Design review of an antibody Fv against a bacterial aromatic ring hydroxylase

The surface that the binder covered on this bacterial aromatic ring hydroxylase consisted of several loops and a helical stretch near the end of the chain. It mixed aliphatic and aromatic side chains with charged groups and exposed backbone.

Target sequence: MVKKEDVMAKLKEVIDPEIGFSIVDLGLIYNVDIQNQGKKIVVDMTLTVKGCPLQYALTNMAKQKVEELEGVEEAVINLVWDPPWNPSMISDELKKRFGYATEDGK

Starting design: VH: EVKLVESGGGLVQPGGSLSLSCAASGFTFSNLYMTWVRQPPGKALEWLALIRNKENNETTEYSASVKGRFTISRDNSQSILYLQMNALRAEDSATYYCTRFNILVFGLDYWGQGTTLTVSS VL: DIQMTQSPASLSVSVGETVTITCRATKNVGNLLAWYQQKQGRSPQLLVYAASSLADGVPSRFSGSGSGTQFSLRINSLQSEDFGNYYCQHTEIRNSTFGGGTKLEIK

A model of the two together, with the target as the first chain:
């Protein structure tokens, strides 16, 4: 059965082309719900700004990537806006990478 | 300590060209996005251009006011940011700032002291 | 393009007073709003990012608030070193704009 970790790994392949990092690393994935014994995946996803011109491209890519998982028949990507995205949601991996820039590497 | 030092400003005739540079130190330059911002004398700040890091293929973004006339670029081996300015106009007269865009804060966290361009006959 | 309307354009106030500067965006910018301080003859410095987070070394008398289209910078108990110009900026990567600025002068 598909696990949440499998879904997140696939979503990590989806890159926000404006920012240049994965939607997972940016902290854009708010929830993953595995339904119908792994056959249906529901993802709550946000964007850095509401009304982003890339929203359909990103949601379609996320849907397609999750549907590549063996046993998944359908992925539903819900765009959600609460809470509003904040840079503090960026992954610890990405924060650590930029932390080597200087002692002020914020 | 993070340091950004602009150079290359001066006096240019209308229609002329000038290249600015910004020497960066104190951080891993190739990891950071870089930005040019200008300020005409006594006026507000104006965002001009952004260039992404090496990992993101150094892709660029421009304000409408300079697109097609200005080119932002970077040399990651020397840690230098550039701004090539062509078809200069009187309204391009300003102090030009090199600044670092930090995606961890989505903000311009370090600024140079600026270099001044005057466009006049 | 998103335009930023900043008000007031100038304030004349005394040390110890509390001031509020506002910034309005023509479209929703979420939390992607920064505030900068520029003292006379100096480069700008980041004060607030993500609408309400203080940059390192910024005194707690500064605070930012708002989201979407309406934002404020508040300075409590104004100090003599706080006089200068203040700018808001929406910080979208593809296109960004600054507000027109607020000049904060000693009364």
């Amino acid at each position: 059965m598909v696990k949440k970790e499998d879904v997140m790994a696939k979503l990590k392949e989806v890159i926000d082309p404006e920012i240049g990092f994965s939607i997972v690393d940016l902290g854009l994935i708010y929830n993953v719900d595995i339904q119908n014994q792994g056959k249906k995946i529901v993802v709550d996803m946000t964007l850095t700004v509401k009304g982003c011109p890339l929203q359909y491209a990103l949601t379609n890519m996320a849907k397609q990537k999750v549907e590549e998982l063996e046993g998944v028949e359908e992925a539903v990507i819900n765009l959600v806006w609460d809470p509003p995205w904040n840079p503090s949601m960026i992954s610890d991996e990405l924060k650590k990478r930029f932390g080597y820039a200087t002692e002020d590497g914020k | 300590e993070v340091k950004l030092v602009e150079s290359g400003g001066g006096l240019v005739q209308p229609g002329g060209s000038l290249s600015l540079s910004c020497a960066a130190s104190g951080f891993t330059f190739s990891n950071l996005y870089m930005t040019w911002v200008r300020q005409p004398p006594g006026k507000a700040l104006e965002w001009l251009a952004l260039i992404r890091n090496k990992e993101n293929n150094e892709t660029t973004e421009y304000s409408a006011s300079v697109k097609g006339r200005f080119t932002i670029s970077r040399d990651n081996s020397q840690s230098i940011l550039y701004l090539q300015m062509n078809a200069l106009r009187a309204e391009d007269s300003a102090t030009y700032y090199c600044t670092r865009f930090n995606i961890l804060v989505f903000g311009l966290d370090y600024w140079g002291q600026g270099t001044t361009l005057t466009v006049s006959s | 393009d998103i335009q930023m309307t900043q008000s007031p354009a100038s304030l004349s106030v005394s040390v110890g007073e509390t001031v509020t500067i506002t910034c309005r965006a023509t479209k929703n910018v979420g939390n992607l709003l920064a505030w900068y301080q520029q003292k006379q003859g100096r480069s700008p410095q980041l004060l607030v990012y993500a609408a309400s987070s203080l940059a390192d070394g910024v005194p707690s008398r500064f605070s930012g608030s708002g989201s979407g289209t309406q934002f404020s910078l508040r300075i409590n108990s104004l100090q003599s070193e706080d006089f200068g110009n203040y700018y808001c900026q929406h910080t979208e990567i593809r296109n960004s704009t600054f507000g027109g600025g607020t000049k904060l002068e000693i009364k």

All structures and binding changes described here were computed, not measured. HC and LC mark the binder's heavy and light chains, each numbered sequentially rather than by an antibody scheme.

At the start, the third HC loop supplied much of the nonpolar contact. HC Ile103 lay against target Phe21 and Phe98, HC Leu104 against target Ile90, Lys95 and Phe98, and HC Phe106 against target Ile19, Trp85 and Pro87. HC Arg52 and LC Arg94 both engaged target Glu18.

The first trial changed HC Asp109 to Pro, and calculations indicated that the edit was about neutral toward complex formation. Neither residue made lasting contact with the target. Packing was lost between HC Arg52 and target Glu18, and between LC Leu32 and target Trp85, at no evident cost. The starting design remained the incumbent.

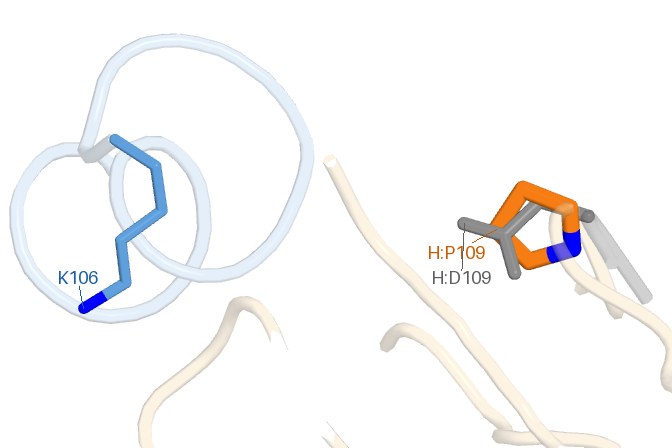
HC Asp109 to Pro with target Lys106, showing the old side chain in gray, the new one in orange and the target in blue. Only one of the repeated predictions is pictured each time, with dashes for its possible hydrogen bonds; the text goes by what most predictions agree on, which may be fewer bonds.

LC Asn31 to Phe seemed to diminish predicted affinity. The asparagine had made a hydrogen bond to the backbone of target Trp85, and the variant could not be placed reliably. A phenyl ring cannot supply that bond, which may explain the loss. The edit was dropped.

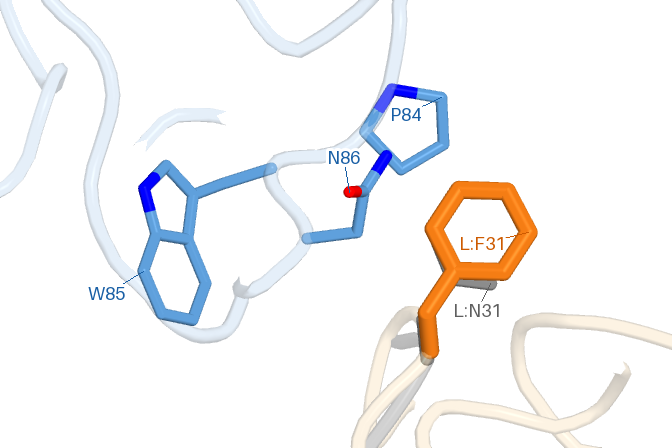
LC Asn31 to Phe beside target Pro84, Trp85 and Asn86.

HC Leu104 to Lys and HC Phe106 to Arg were assessed together, and the computed verdict was strongly detrimental. The original pair had covered nonpolar surface that included target Ile19, Trp85, Ile90 and Phe98. No dependable binding arrangement emerged, probably because burying two charges there was costly. The incumbent stood.

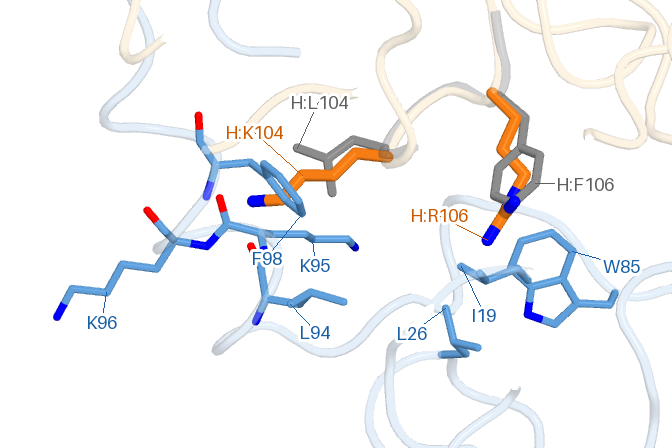
HC Leu104 to Lys and HC Phe106 to Arg, laid onto the earlier pose, with target Ile19, Trp85, Lys95 and Phe98.

With HC Tyr33 to Phe applied, binding was predicted to be enhanced. Removing the hydroxyl gave up a hydrogen bond to the backbone of target Ile19, which the ring now only grazed. Elsewhere, HC Leu104 gained contact with target Tyr100, while HC Arg52 stopped packing against target Glu18. These contacts did not clearly explain the gain. The variant became the incumbent.

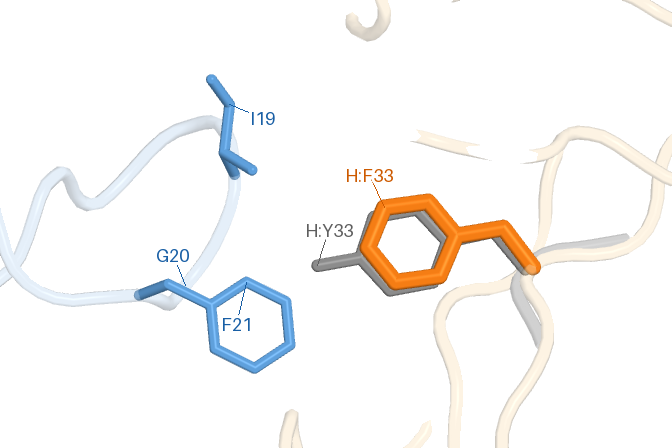
HC Tyr33 to Phe beside target Ile19, Gly20 and Phe21.

The next trial combined HC Glu55 to Ser, HC Arg100 to Ile and HC Asn102 to Asp, and the modelled interaction suffered. The serine lost the glutamate's salt bridge to target Arg97. The isoleucine, like the arginine, only brushed target Tyr100, while the aspartate settled against that ring and HC Leu104 left it. The missing salt bridge was a plausible cause, though not an isolated one. None of the edits was kept.

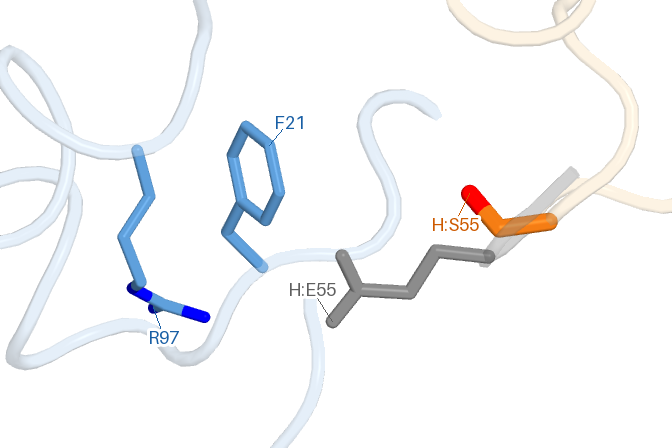
HC Glu55 to Ser with target Phe21 and Arg97.

With HC Arg52 to Ser and LC Leu32 to Phe, the binder was predicted to hold the target far less tightly. The arginine had bonded to the backbone of target Glu18, and the leucine had nestled among target Thr48, Val49, Trp85 and Pro87. Serine may have been too short or phenylalanine too bulky, but the variant's placement was too uncertain to tell. Both edits were discarded.

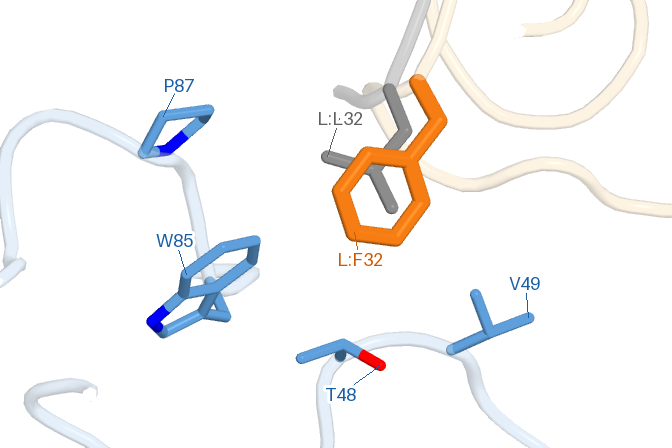
LC Leu32 to Phe among target Thr48, Val49, Trp85 and Pro87.

Calculations indicated that HC Asn56 to Tyr, HC Leu104 to Tyr and HC Phe106 to Val together strongly disfavored complex formation. The binder took a different pose. HC position 56 moved from target Gly20 to Cys52 and Pro53, HC position 104 left the patch around target Ile90 for the target's Tyr56, and HC Val106 met target Pro17. Valine may have been too small to span target Ile19, Trp85 and Pro87, although no single edit could be blamed. The incumbent was retained.

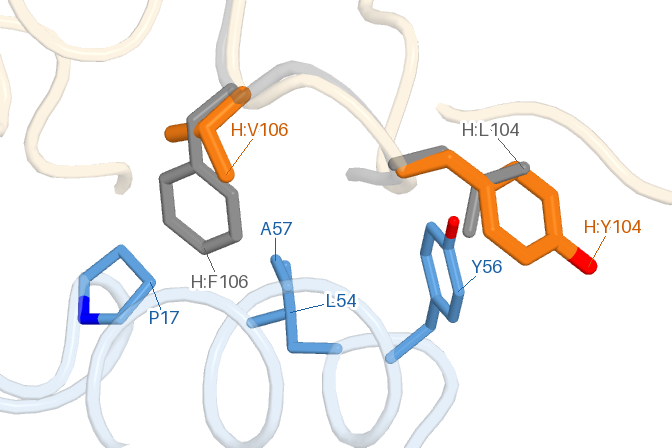
HC Leu104 to Tyr and HC Phe106 to Val, with the old binder laid onto the new pose, near target Pro17, Leu54, Tyr56 and Ala57.

HC Leu104 to Lys, on its own, seemed to diminish predicted affinity sharply. Leucine had rested on target Ile90, Lys95 and Tyr100, whereas lysine gave no trustworthy pose. A positive charge probably suited neither the nonpolar patch nor nearby target Lys95. The edit was rejected, and it showed that the earlier pairing with HC Phe106 to Arg could have failed through the lysine alone.

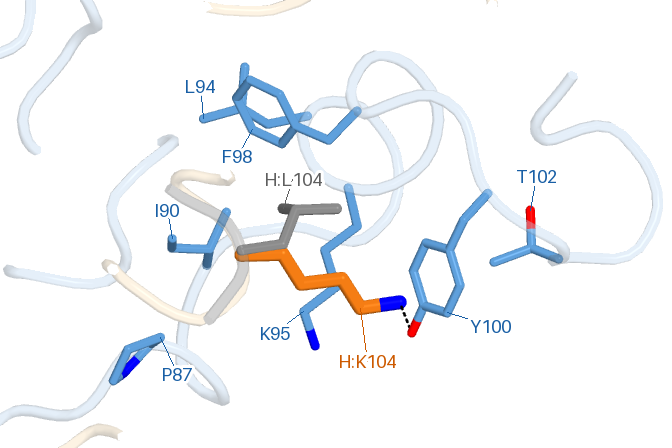
HC Leu104 to Lys with target Ile90, Lys95, Phe98 and Tyr100.

For HC Leu104 to Phe with LC Glu92 to Leu, the computed verdict was beneficial. The phenylalanine kept the contacts with target Ile90, Lys95 and Tyr100 and added Leu94 and Phe98. LC Leu92 reached target Val49, where the glutamate had found no steady partner. Either gain in nonpolar packing could have helped, and both edits entered the incumbent.

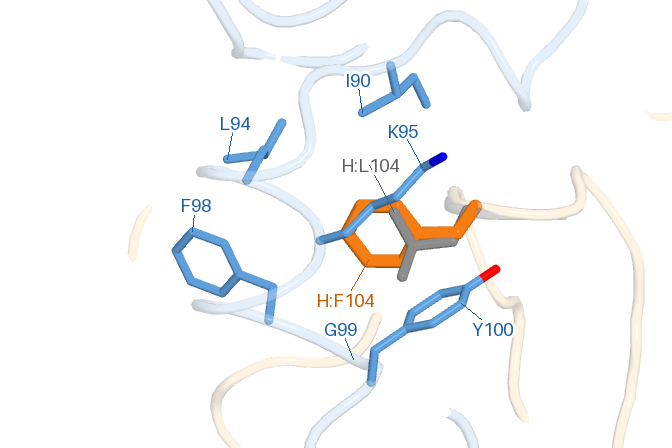
HC Leu104 to Phe with target Ile90, Leu94, Lys95, Phe98 and Tyr100.

With LC Ala50 to Asn applied, binding was expected to be reduced. Alanine had sat against target Pro87, while asparagine only skimmed Asn86 and Pro87. A new hydrogen bond from LC Arg94 to the backbone of target Pro17 did not compensate. A methyl group apparently matched the proline ring better than a polar amide, and the alanine stayed.

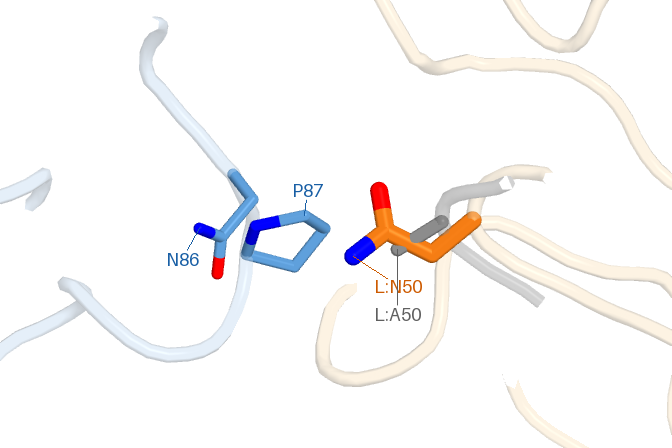
LC Ala50 to Asn beside target Asn86 and Pro87.

After the edit of HC Phe104 to His, the modelled interaction suffered badly. Phenylalanine had filled the patch around target Ile90, Leu94 and Phe98, but the histidine variant had no convincing placement. Histidine is also aromatic, though smaller and more polar, so hydrophobicity seemed to matter more than simply having a ring. Phenylalanine was kept.

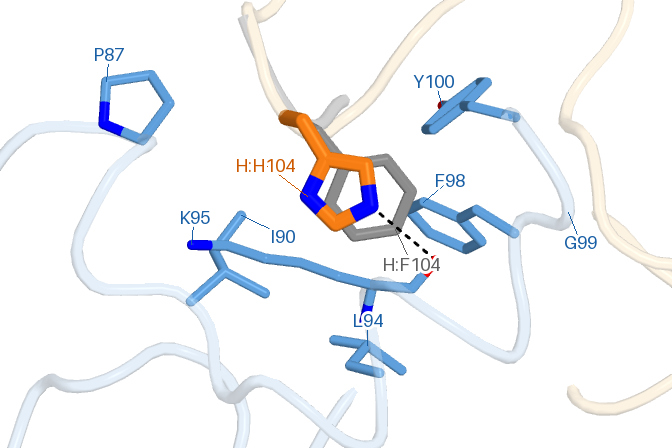
HC Phe104 to His with target Ile90, Leu94, Phe98 and Tyr100.

With HC Asn31 to Asp and HC Phe33 to Arg, the binder appeared in the prediction to bind far less tightly. The aspartate stayed against target Phe98, while the arginine replaced a faint contact with target Ile19 by a hydrogen bond to the Glu18 backbone. The pose shifted: HC Arg52 gained a salt bridge to target Glu18, HC Ile103 reached target Ile90, and HC Glu55 left target Phe98. The added contacts did not explain the loss, which may have reflected the cost of burying new charges. Neither edit was kept.

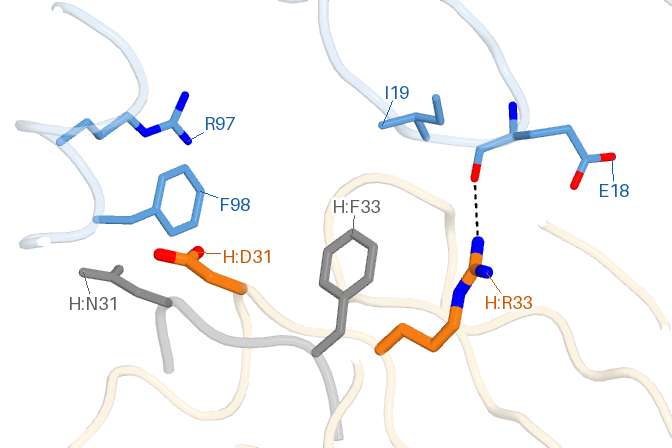
HC Asn31 to Asp and HC Phe33 to Arg with target Glu18, Ile19, Arg97 and Phe98.

HC Arg100 to Trp with LC Arg94 to Lys seemed to leave predicted affinity essentially intact. The tryptophan lay against target Tyr100, where the arginine had made no regular contact, and the lysine preserved both the positive charge and the packing at target Glu18. The extra aromatic contact brought no net benefit in this pairing, and the incumbent was unchanged.

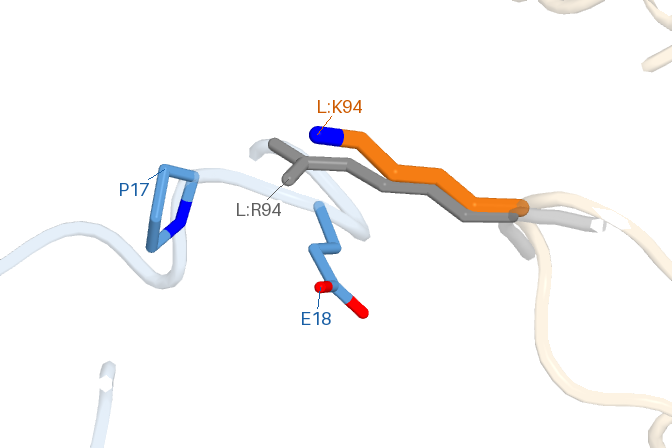
LC Arg94 to Lys beside target Pro17 and Glu18.

HC Phe104 to Gly was assessed next, and the computed verdict was detrimental. The ring's broad packing shrank to glancing contact with target Pro87, Ile90 and Phe98. HC Leu32 and HC Ile103 took over from HC Asn31 and HC Glu55 on target Phe98, and HC Ile103 also reached target Ile19. The loss was milder than with histidine, suggesting that a vacancy cost less than a polar occupant. The edit was set aside.

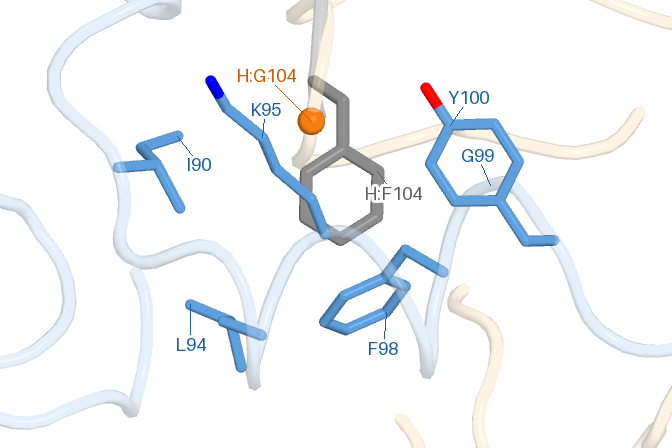
HC Phe104 to Gly with target Ile90, Leu94, Lys95 and Phe98.

With HC Leu32 to Glu applied, predicted binding was enhanced. The leucine had made no consistent contact, whereas the glutamate lay against target Tyr100 and formed a hydrogen bond to it. HC Glu55 moved its packing from target Phe98 to Phe21, and HC Ile103 gained target Phe98. A carboxylate is a good acceptor for a tyrosine hydroxyl, which probably contributed. The edit was carried forward.

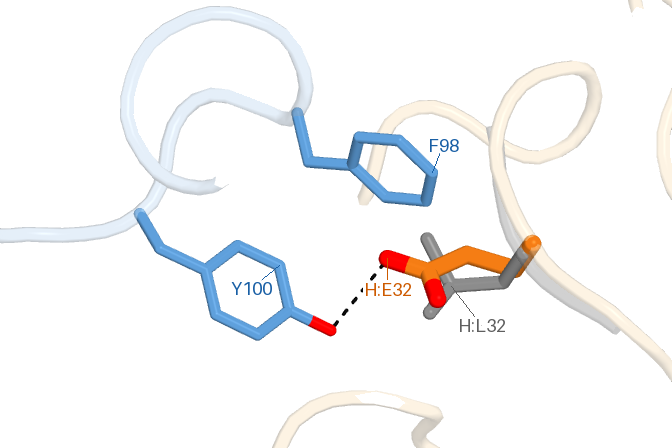
HC Leu32 to Glu beside target Phe98 and Tyr100.

When LC Gly30 to Ser, LC Leu32 to Arg and LC Ile93 to Leu were combined, the modelled interaction benefited. The serine bonded to the backbone of target Lys50, where glycine had only grazed Val49. The arginine traded packing on target Trp85 and Pro87 for a salt bridge to Glu18, a hydrogen bond to Thr48 and contact with Val49. LC Leu93 stayed against target Glu18, adding a backbone hydrogen bond to it and contact with Ile19, while LC Arg94 bonded to the backbone of target Pro17. This polar network plausibly suited the loops, though the credit could not be divided. All three edits were kept.

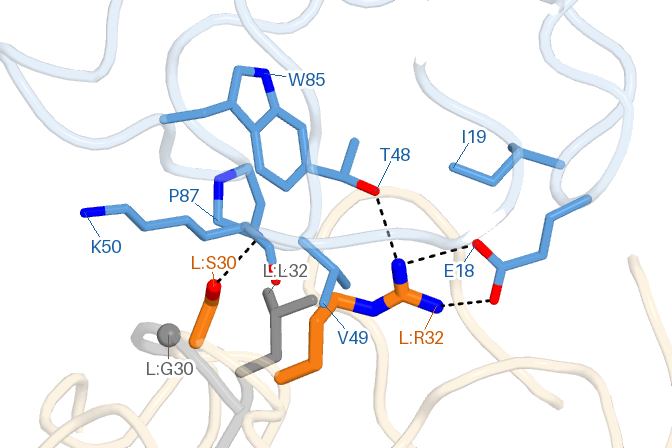
LC Leu32 to Arg and LC Gly30 to Ser with target Glu18, Thr48, Val49 and Lys50.

That variant was the best overall, with a confidently modelled interface and far better predicted binding than the start. It carried HC Glu32, Phe33 and Phe104, together with LC Ser30, Arg32, Leu92 and Leu93.

Final design: VH: EVKLVESGGGLVQPGGSLSLSCAASGFTFSNEFMTWVRQPPGKALEWLALIRNKENNETTEYSASVKGRFTISRDNSQSILYLQMNALRAEDSATYYCTRFNIFVFGLDYWGQGTTLTVSS VL: DIQMTQSPASLSVSVGETVTITCRATKNVSNRLAWYQQKQGRSPQLLVYAASSLADGVPSRFSGSGSGTQFSLRINSLQSEDFGNYYCQHTLLRNSTFGGGTKLEIK

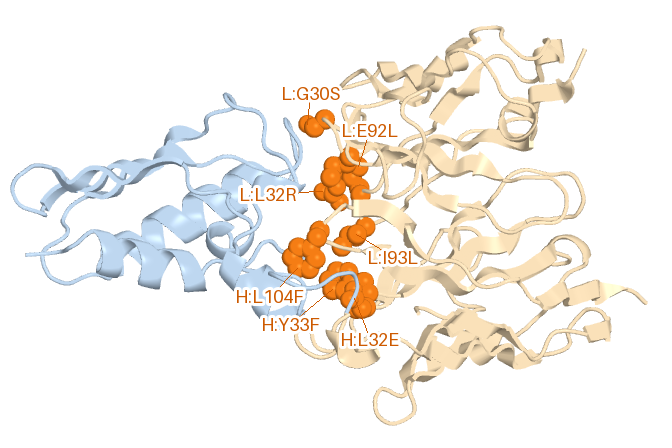
The whole final complex, with the target in pale blue, the binder in pale orange and side chains that differ from the start as orange spheres.

Overall, the predictions favored a nonpolar center surrounded by well-placed polar groups. The clearest need was a large hydrophobic side chain at HC position 104, with phenylalanine covering target Ile90, Leu94, Lys95, Phe98 and Tyr100. HC Ile103 and HC Phe106 completed that center, though neither was tested alone. Single edits also favored phenylalanine over tyrosine at HC position 33, HC Glu32 facing target Tyr100, LC Asn31 at the backbone of target Trp85, and the small LC Ala50 against target Pro87.

Combined edits gave less certain support to HC Arg52 and LC Arg32 at target Glu18, HC Glu55 at target Arg97, LC Ser30 at target Lys50, and LC Leu92 and Leu93 on target Val49 and Ile19. The predictions argued against lysine, histidine or glycine at HC position 104, against charging HC positions 31 and 33 together, and against assuming that an added contact meant a better design.